The target is a hemerythrin-like domain-containing protein from Penicillium.

Target sequence: MSIKNYLNLCLEFCENLETRHKIEETRIFPYLATRMPAFANQDQLIQQHEVIHKGLERFESHVRNCLRGNTDLRWNEIKDILDALGTTLWEHLDDEVKELGAEQTRKYWSKKDMSRIPM

Starting minibinder sequence: MDRKELIEKKKEFYKIFKKASSNSEWDEYFGIKYYYNIQLRLFFIFLKLLDVAYNDGKLVFIEQ

Backbone model:
């Protein structure tokens, strides 16, 4: 993978994750909240999205500066930014797996219901 | 984080991915669709971004 292709993949990741979180907040979480108590108050998941958003802004800004030639690409700086972002991303994955795993979903949704959840 | 922590995070993620792809029709139906379309694809990309940075920009994605 070239450096340019890597930096473009970084921008694509930032855009896709932001879009995914917006869909979750506007469509998926409100639907889940109709039955699941964990989603009736979405404070923790939404707070994680806000932290991730700020991390993505920092990451995107740094990547664009590298692409424009305004700063040299330094891999330790990329590592630091990704590590900071990962702290919340890993926690967010763990929380979503717990709240949307088999044990929780089985309590509130039939198999037929699950096929109708907006994605 | 250091390289050892990255290896442990990758192991934890692959356990989640393997569990989400298991054959339980009921329990996996929601989890597989949700995580394939929402989180697991993005986390695969995130792991790739981390791997490249932790190897100072070397190509590392396949079987690394």
């Amino acid at each position: 993978m070239s450096i340019k292709n890597y930096l473009n993949l970084c921008l694509e990741f930032c855009e896709n994750l932001e879009t995914r979180h917006k869909i979750e907040e506007t469509r998926i979480f409100p639907y889940l909240a109709t039955r699941m108590p964990a989603f009736a108050n979405q404070d923790q998941l939404i707070q994680q999205h806000e932290v991730i958003h700020k991390g993505l802004e920092r990451f995107e800004s740094h990547v664009r500066n590298c692409l424009r030639g305004n700063t040299d690409l330094r891999w330790n700086e990329i590592k630091d930014i990704l590590d900071a972002l990962g702290t919340t991303l890993w926690e967010h994955l763990d929380d979503e797996v717990k709240e949307l795993g088999a044990e929780q979903t089985r309590k509130y949704w039939s198999k037929k219901d699950m096929s109708r959840i907006p994605m | 984080m250091d390289r050892k922590e990255l290896i442990e995070k990758k192991k934890e993620f692959y356990k989640i991915f393997k569990k989400a792809s298991s054959n339980s029709e009921w329990d996996e139906y929601f989890g597989i669709k949700y995580y394939y379309n929402i989180q697991l694809r993005l986390f695969f990309i995130f792991l790739k971004l981390l791997d490249v940075a932790y190897n100072d920009g070397k190509l590392v994605f396949i079987e690394q």

Every structure and outcome here is a computed prediction, not a measurement.

What's the predicted binding outcome of D2T, G31F and Y36F? None of these binder residues starts in steady contact with the target.

Result: An improvement, and all three mutations are carried forward. On the binder's second helix, F31 reaches target I28, M114, I117 and M119, while F36 meets target E96, V97 and L100. T2 makes no lasting contact, so the gain probably comes from the rings covering nonpolar surface, though neither is tested alone.

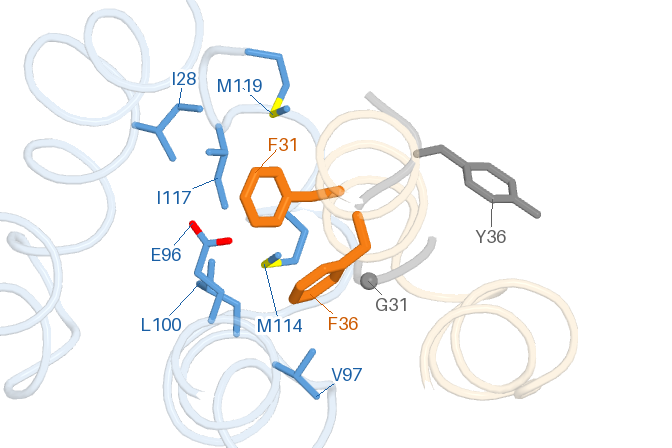
Y36F and G31F near target I28, V97, L100 and M114, with the old binder overlaid on the new pose (old side chains gray, new ones orange, target residues blue). The close-ups each come from a single predicted structure, whose polar contacts are dashed; the text follows the consensus of the predictions, so the two can differ.

Does predicted binding survive Q39R, F46I, L50I and E63Q intact? Binder Q39 hydrogen-bonds to target R20, E24 and E96. F46 sits among target F13, L82, L85, G86, L89 and W90, L50 touches target L82, and E63 has no steady partner.

Result: No, it weakens. R39 forms salt bridges with target E24 and E96, and I50 adds target W90, but I46 loses target G86 and L89. The smaller, branched side chain may fill this hydrophobic pocket less well.

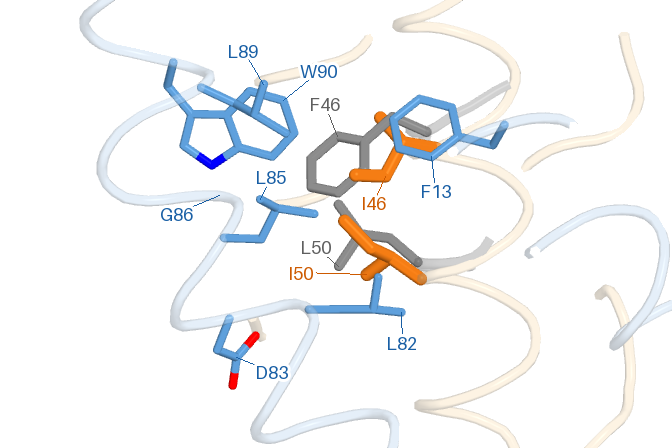
F46I and L50I among target F13, L82, L85, L89 and W90.

How would binding shift if the binder took on Y29D, Q39W, L42W and Y54Q? Y29 touches target R106, K111 and M114, and Q39 bonds to target R20, E24 and E96. L42 rests on target N16, L17 and R20, and Y54 on target K79 and D83.

Result: It is predicted to weaken. D29 keeps only target M114, and Q54 loses the hydrogen bond to target D83. W39 still bonds to the target glutamates, while W42 moves toward target E12 and F13. Lost tyrosine contacts or added bulk could be responsible.

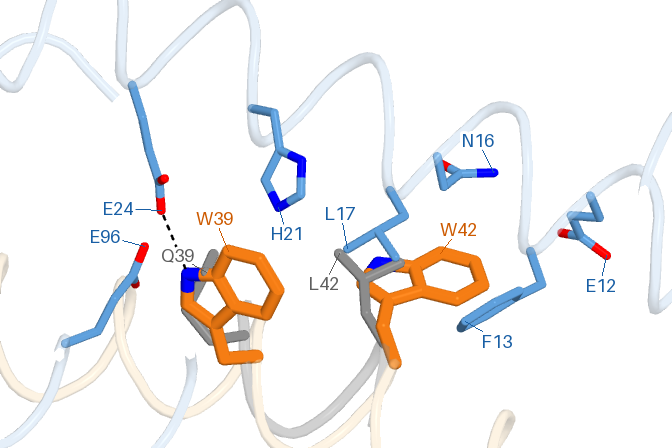
Q39W and L42W beside target F13, N16, L17, E24 and E96.

Which direction does the predicted affinity move with W26E, D27L and F43E? Binder loop residue W26 touches target V97, G101 and A102, D27 has no steady partner, and F43 lies against target L89, W90 and L93.

Result: Downward. E26 retains only target A102, E43 retains only target W90, and L27 finds no partner. One likely cost is placing a carboxylate, which prefers water, against the hydrophobic patch at position 43.

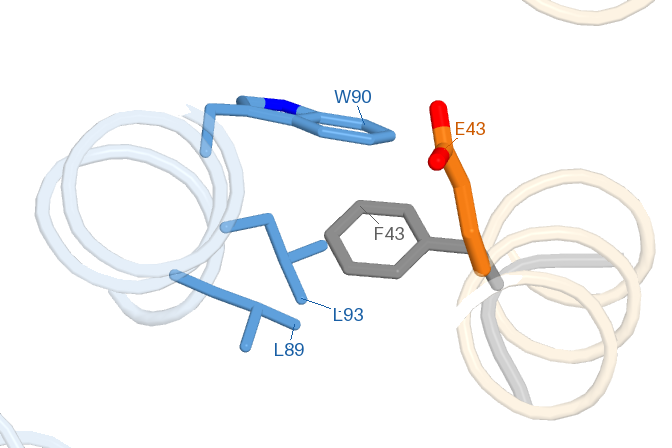
F43E beside target L89, W90 and L93.

What's the predicted binding outcome of S24Y, F30P and I45T? Binder I45 touches target L9 and F13, while S24 and F30 make no lasting contact.

Result: No meaningful shift, and the mutant is not kept. T45 touches the same target residues, and Y24 and P30 remain unengaged. Threonine branches like isoleucine, which may preserve the fit.

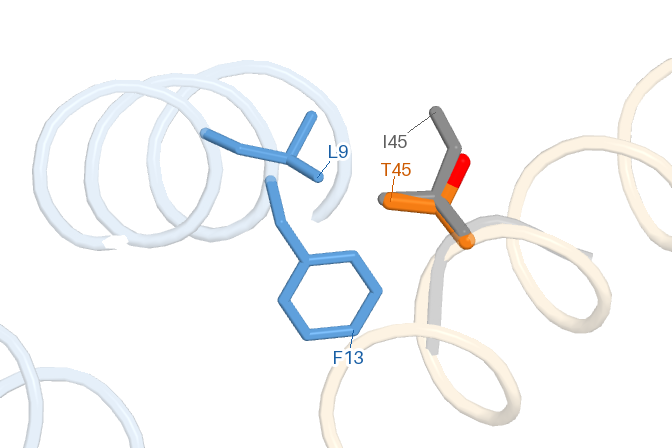
I45T beside target L9 and F13.

Does predicted binding survive W26E, I32F, Y35F and F43Y intact? Binder W26 touches target V97, G101 and A102, and I32 meets target A102 and T105. Y35 hydrogen-bonds to target E24 and E96, and F43 covers target L89, W90 and L93.

Result: Yes, and it improves, making this the best design so far. F35 settles among target L32, L100, T105, M114, I117 and M119, and F32 meets target V97. Y43 keeps the old packing and adds a hydrogen bond to the backbone of target L89. E26 only grazes target K111, but binder E25, D27 and F30 now engage that lysine. Closer packing and new polar contacts may both help.

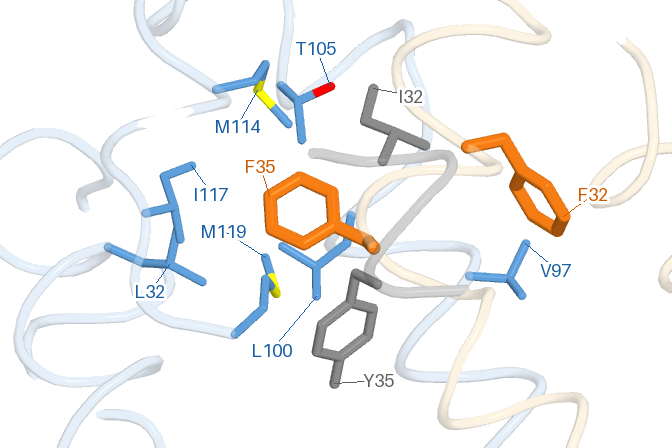
Y35F and I32F near target L32, V97, L100, M114 and M119.

How would binding shift if the binder took on K9R, L49Y, A53G and G57K? K9, on the first helix, touches target W90. L49 nestles among target Y6, L9, C10, F13 and F59, A53 meets target I78, and G57 grazes target W75.

Result: It is predicted to weaken greatly. The mutant cannot be placed reliably on the target, so contacts offer no explanation. Tyrosine may be too large for the leucine's pocket, and glycine may loosen the helix.

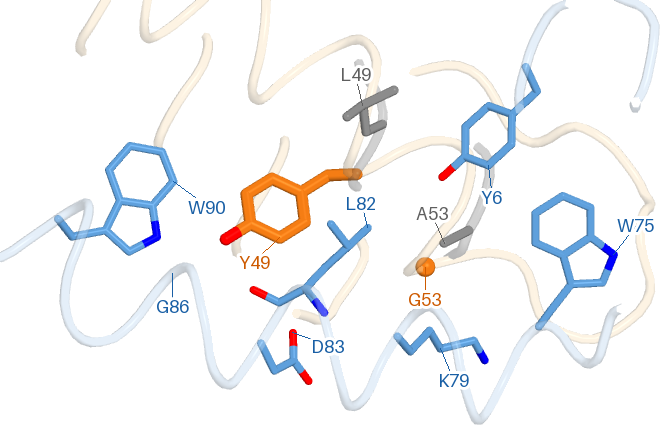
L49Y and A53G overlaid on the earlier design's pose, near target Y6, W75, K79 and L82.

Which direction does the predicted affinity move with S24Y, D27L and Y43E? Binder S24 has no steady partner, D27 forms a salt bridge with target K111, and Y43 covers target L89, W90 and L93.

Result: Sharply downward. The pose shifts, Y24 stays unengaged, L27 loses the salt bridge, and E43 loses target L89 while remaining against target W90 and L93. Charge on this patch again looks costly, perhaps compounded by the loosened hold on target K111.

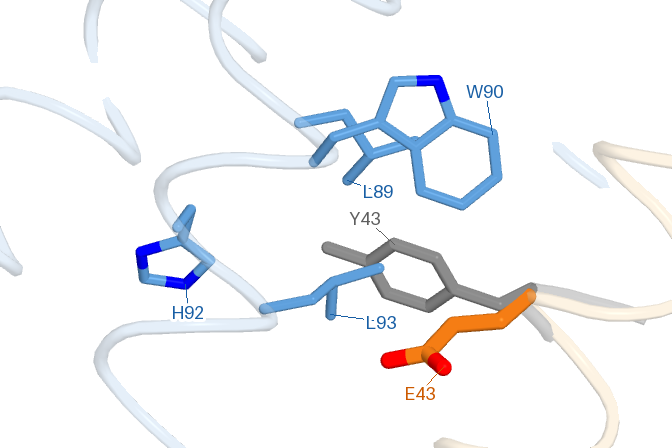
Y43E beside target L89, W90, H92 and L93.

What's the predicted binding outcome of I16R, F46Y, V52T and A53K? Binder I16 brushes target L93, and F46 fills the pocket between target F13 and W90. V52 touches target Y6 and W75, and A53 meets target I78.

Result: A large reduction. In a different pose, Y46 hydrogen-bonds to target D83 and the backbone of target L82. T52 only skims target W75, and R16 and K53 lack steady partners. This nonpolar stretch probably accommodates added hydroxyls and charge poorly.

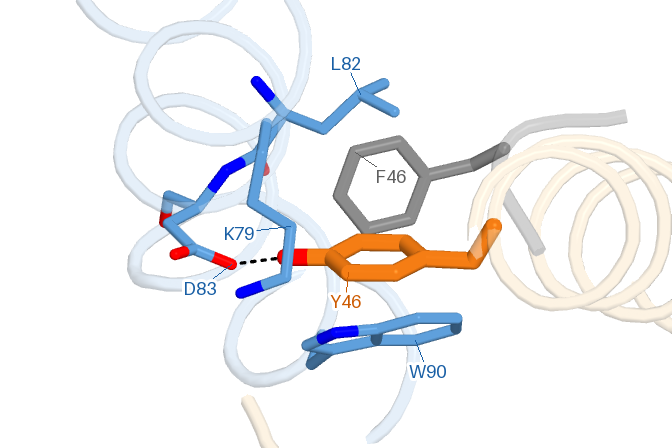
F46Y near target K79, L82, D83 and W90, with the old binder overlaid on the new pose.

Does predicted binding survive F30P, Y34N, Q39K and Y43E intact? Binder F30 touches target K111 and M114, and Y34 touches target M114, S115 and M119. Q39 hydrogen-bonds to target E96, and Y43 to the backbone of target L89.

Result: No, it weakens greatly. P30 loses its contacts, N34 keeps only target M119, and E43 loses target L89. K39 gains salt bridges with target E24 and E96, which apparently cannot make up for the missing aromatic packing.

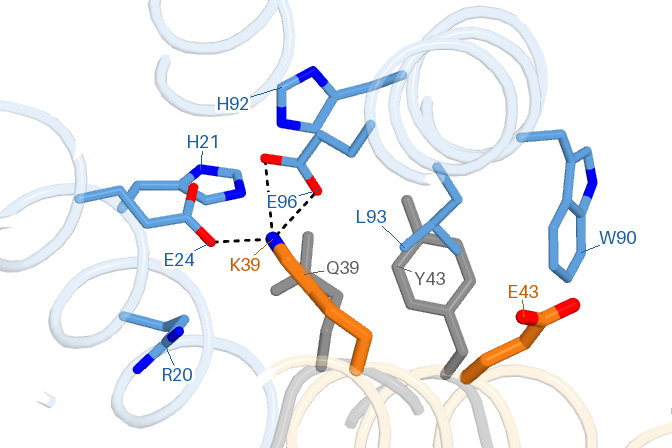
Q39K and Y43E near target E24, W90, L93 and E96.

How would binding shift if the binder took on F35L, I38D and A53D? F35 occupies the pocket around target L100 and M114, I38 leans on target R20, and A53 meets target I78.

Result: It is predicted to weaken. L35 keeps much of the pocket but loses target T105 and M119. D38 hardly reaches target R20 despite their opposite charges, and D53 loses target I78. Aspartate probably suits neither the packing nor the helix at these positions.

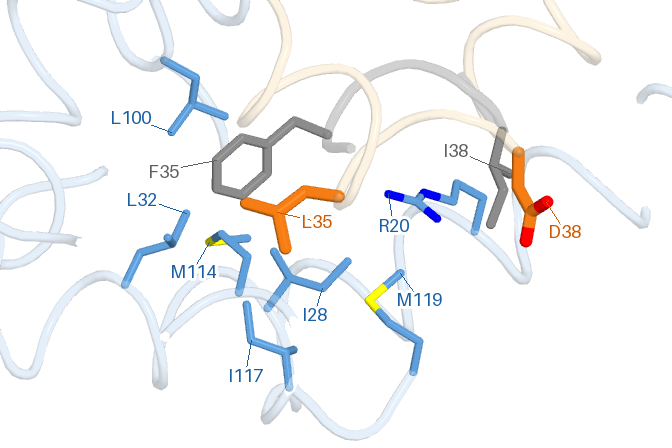
F35L and I38D near target R20, L32, L100, M114 and M119.

Which direction does the predicted affinity move with F35Y, Y54E and F61D? Binder F35 sits in its largely nonpolar pocket, Y54 touches target K79 and hydrogen-bonds to target D83, and loop residue F61 has no steady partner.

Result: Downward. Y35 turns to hydrogen-bond with target E24 and E96, and D61 stays unengaged. E54 keeps target K79 but brings negative charge close to target D83, so repulsion plausibly contributes.

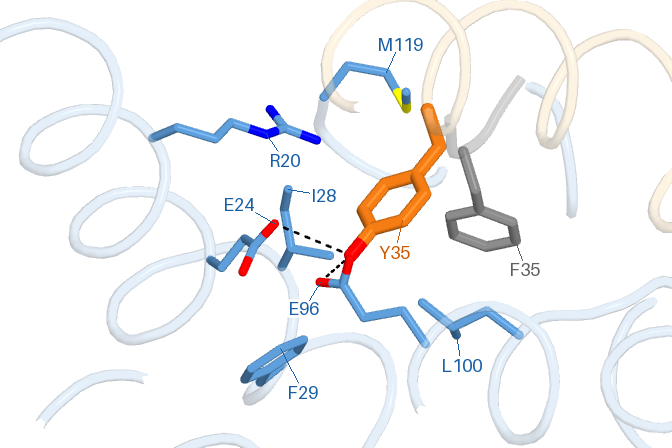
F35Y among target R20, E24, I28, E96 and L100.

What's the predicted binding outcome of M1R, F46Y, V52L and A53D? Binder M1 contacts target D83, and F46 lies between target F13 and W90. V52 meets target Y6 and W75, and A53 touches target I78.

Result: A large reduction. The pose shifts, and Y46 leaves the pocket for the target's M1. R1 and L52 only graze target D83 and K79, respectively, and D53 has no partner. The pocket may reject a hydroxyl, though both F46Y mutants also alter positions 52 and 53.

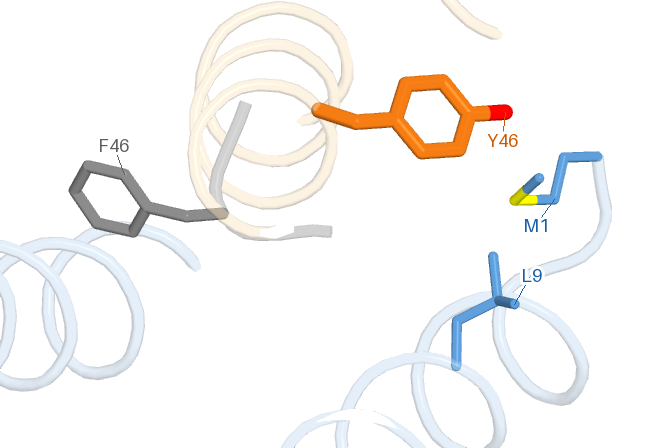
F46Y near target M1 and L9, with the old binder overlaid on the new pose.

Does predicted binding survive F35Y, Q39L, V52P and Y54D intact? Binder F35 sits by target L100 and M114, and Q39 bonds to target E96. V52 touches target Y6 and W75, and Y54 touches target K79 and D83.

Result: No, it weakens greatly. The binder takes a different pose in which P52 meets target W75 and the other mutated residues lack steady contacts. Proline may distort the helix, and the lost hydrogen bonds at positions 39 and 54 could add to the cost.

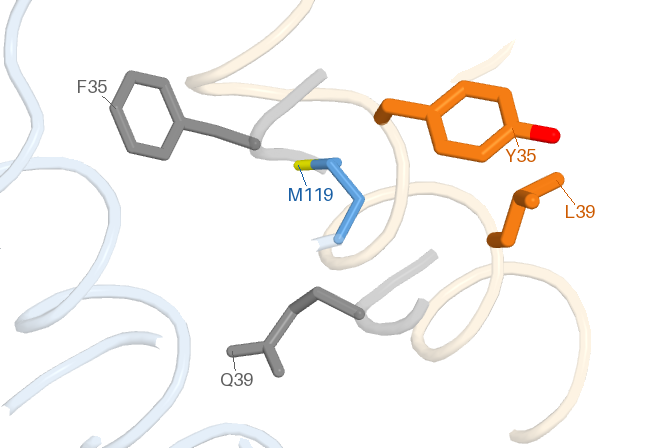
F35Y and Q39L with target M119, the old binder overlaid on the new pose.

How would binding shift if the binder took on E28L, F32R and L59V? E28 brushes target A102, F32 rests on target V97, and loop residue L59 touches the target's M1.

Result: It is predicted to weaken. L28 and R32 have no lasting contacts, V59 hardly reaches target M1, and binder E25 and D27 release target K111. Several small losses around the edges probably add up.

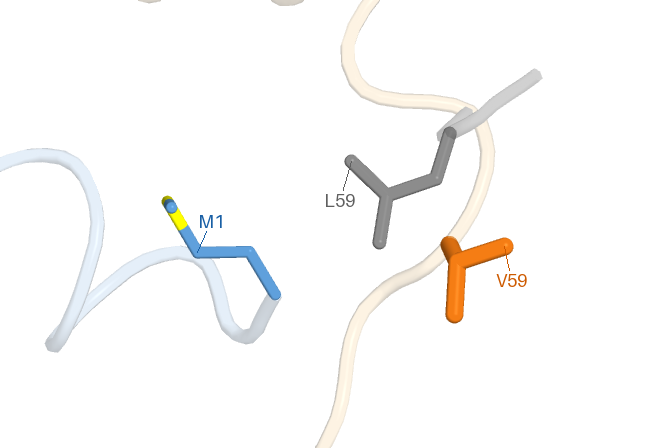
L59V beside target M1, with the old binder overlaid on the new pose.

Which direction does the predicted affinity move with I16R, F31G and F35Y? Binder I16 grazes target L93, F31 spreads over target A102, T105, R106, S110, K111 and M114, and F35 fills the neighboring pocket.

Result: Nowhere; it stays about level, and the mutant is not kept. G31 makes only faint contacts, but R16 forms a salt bridge with target D94, Y35 bonds to target E24 and E96, and binder F32 gains target L32 and T105. These gains may offset the missing ring.

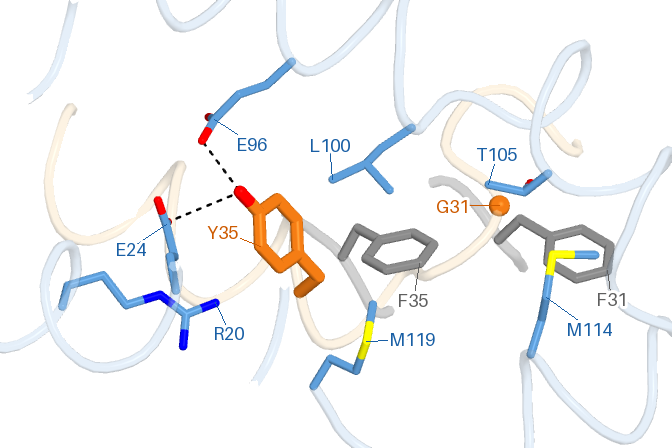
F35Y and F31G near target E24, E96, L100, T105 and M114.

What's the predicted binding outcome of E12K, F32L and Y43M? Binder E12 has no steady partner, F32 touches target V97, and Y43 covers target L89, W90 and L93.

Result: No meaningful shift, so the best design so far stands. K12 forms a salt bridge with target D94, and L32 skims target V97. M43 keeps target L89 and W90 without the hydrogen bond, suggesting that hydrophobic contact matters more here than the hydroxyl.

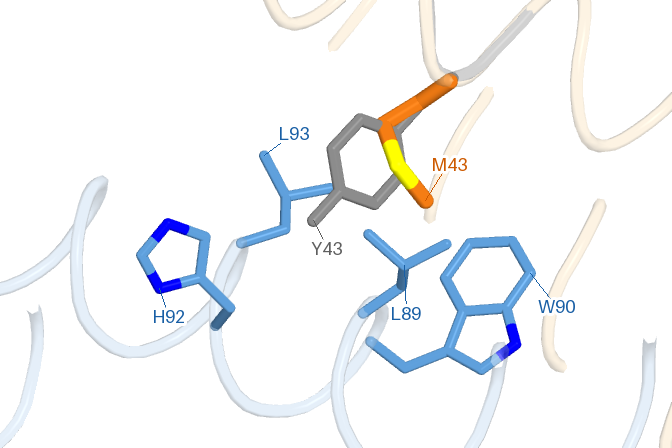
Y43M beside target L89, W90, H92 and L93.

Which design comes out best overall? It carries D2T, W26E, G31F, I32F, Y35F, Y36F and F43Y. Its interface is confidently modelled, and it is predicted to bind better than the starting design.

Final sequence: MTRKELIEKKKEFYKIFKKASSNSEEDEYFFFKYFFNIQLRLYFIFLKLLDVAYNDGKLVFIEQ

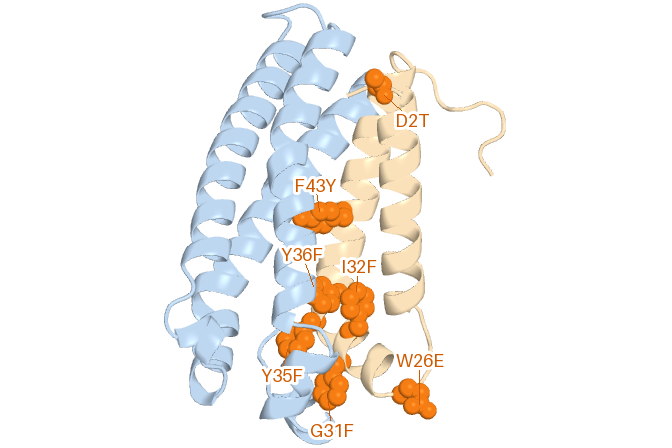
The final complex, with the target pale blue, the binder pale orange and side chains that differ from the start as orange spheres.

What does this target want from a binder? The predictions favor a long, largely hydrophobic face on the second helix, though the mutations come in groups and each position's role is an inference. Toward one end, they favor F46 and L49 in the pockets around target F13, nonpolar L50, compact V52 and A53, and Y54 bonding to target D83. In the middle, they favor I38 and L42 against target R20, neutral Q39 beside target E96, and phenylalanine, tyrosine or methionine at position 43.

At the other end, the predictions favor aromatic side chains at binder positions 31, 32, 34, 35 and 36, covering target V97, L100, M114 and M119, with D27 paired to target K111. This region seems more adaptable, since one mutant holds level with G31 and Y35.

The predictions disfavor mutants with glutamate at binder position 43, acids at 38 or 54, charge at 53, tyrosine at 46 or 49, proline at 52 or glycine at 53. New salt bridges from position 39 do not rescue the mutants that also give up hydrophobic packing.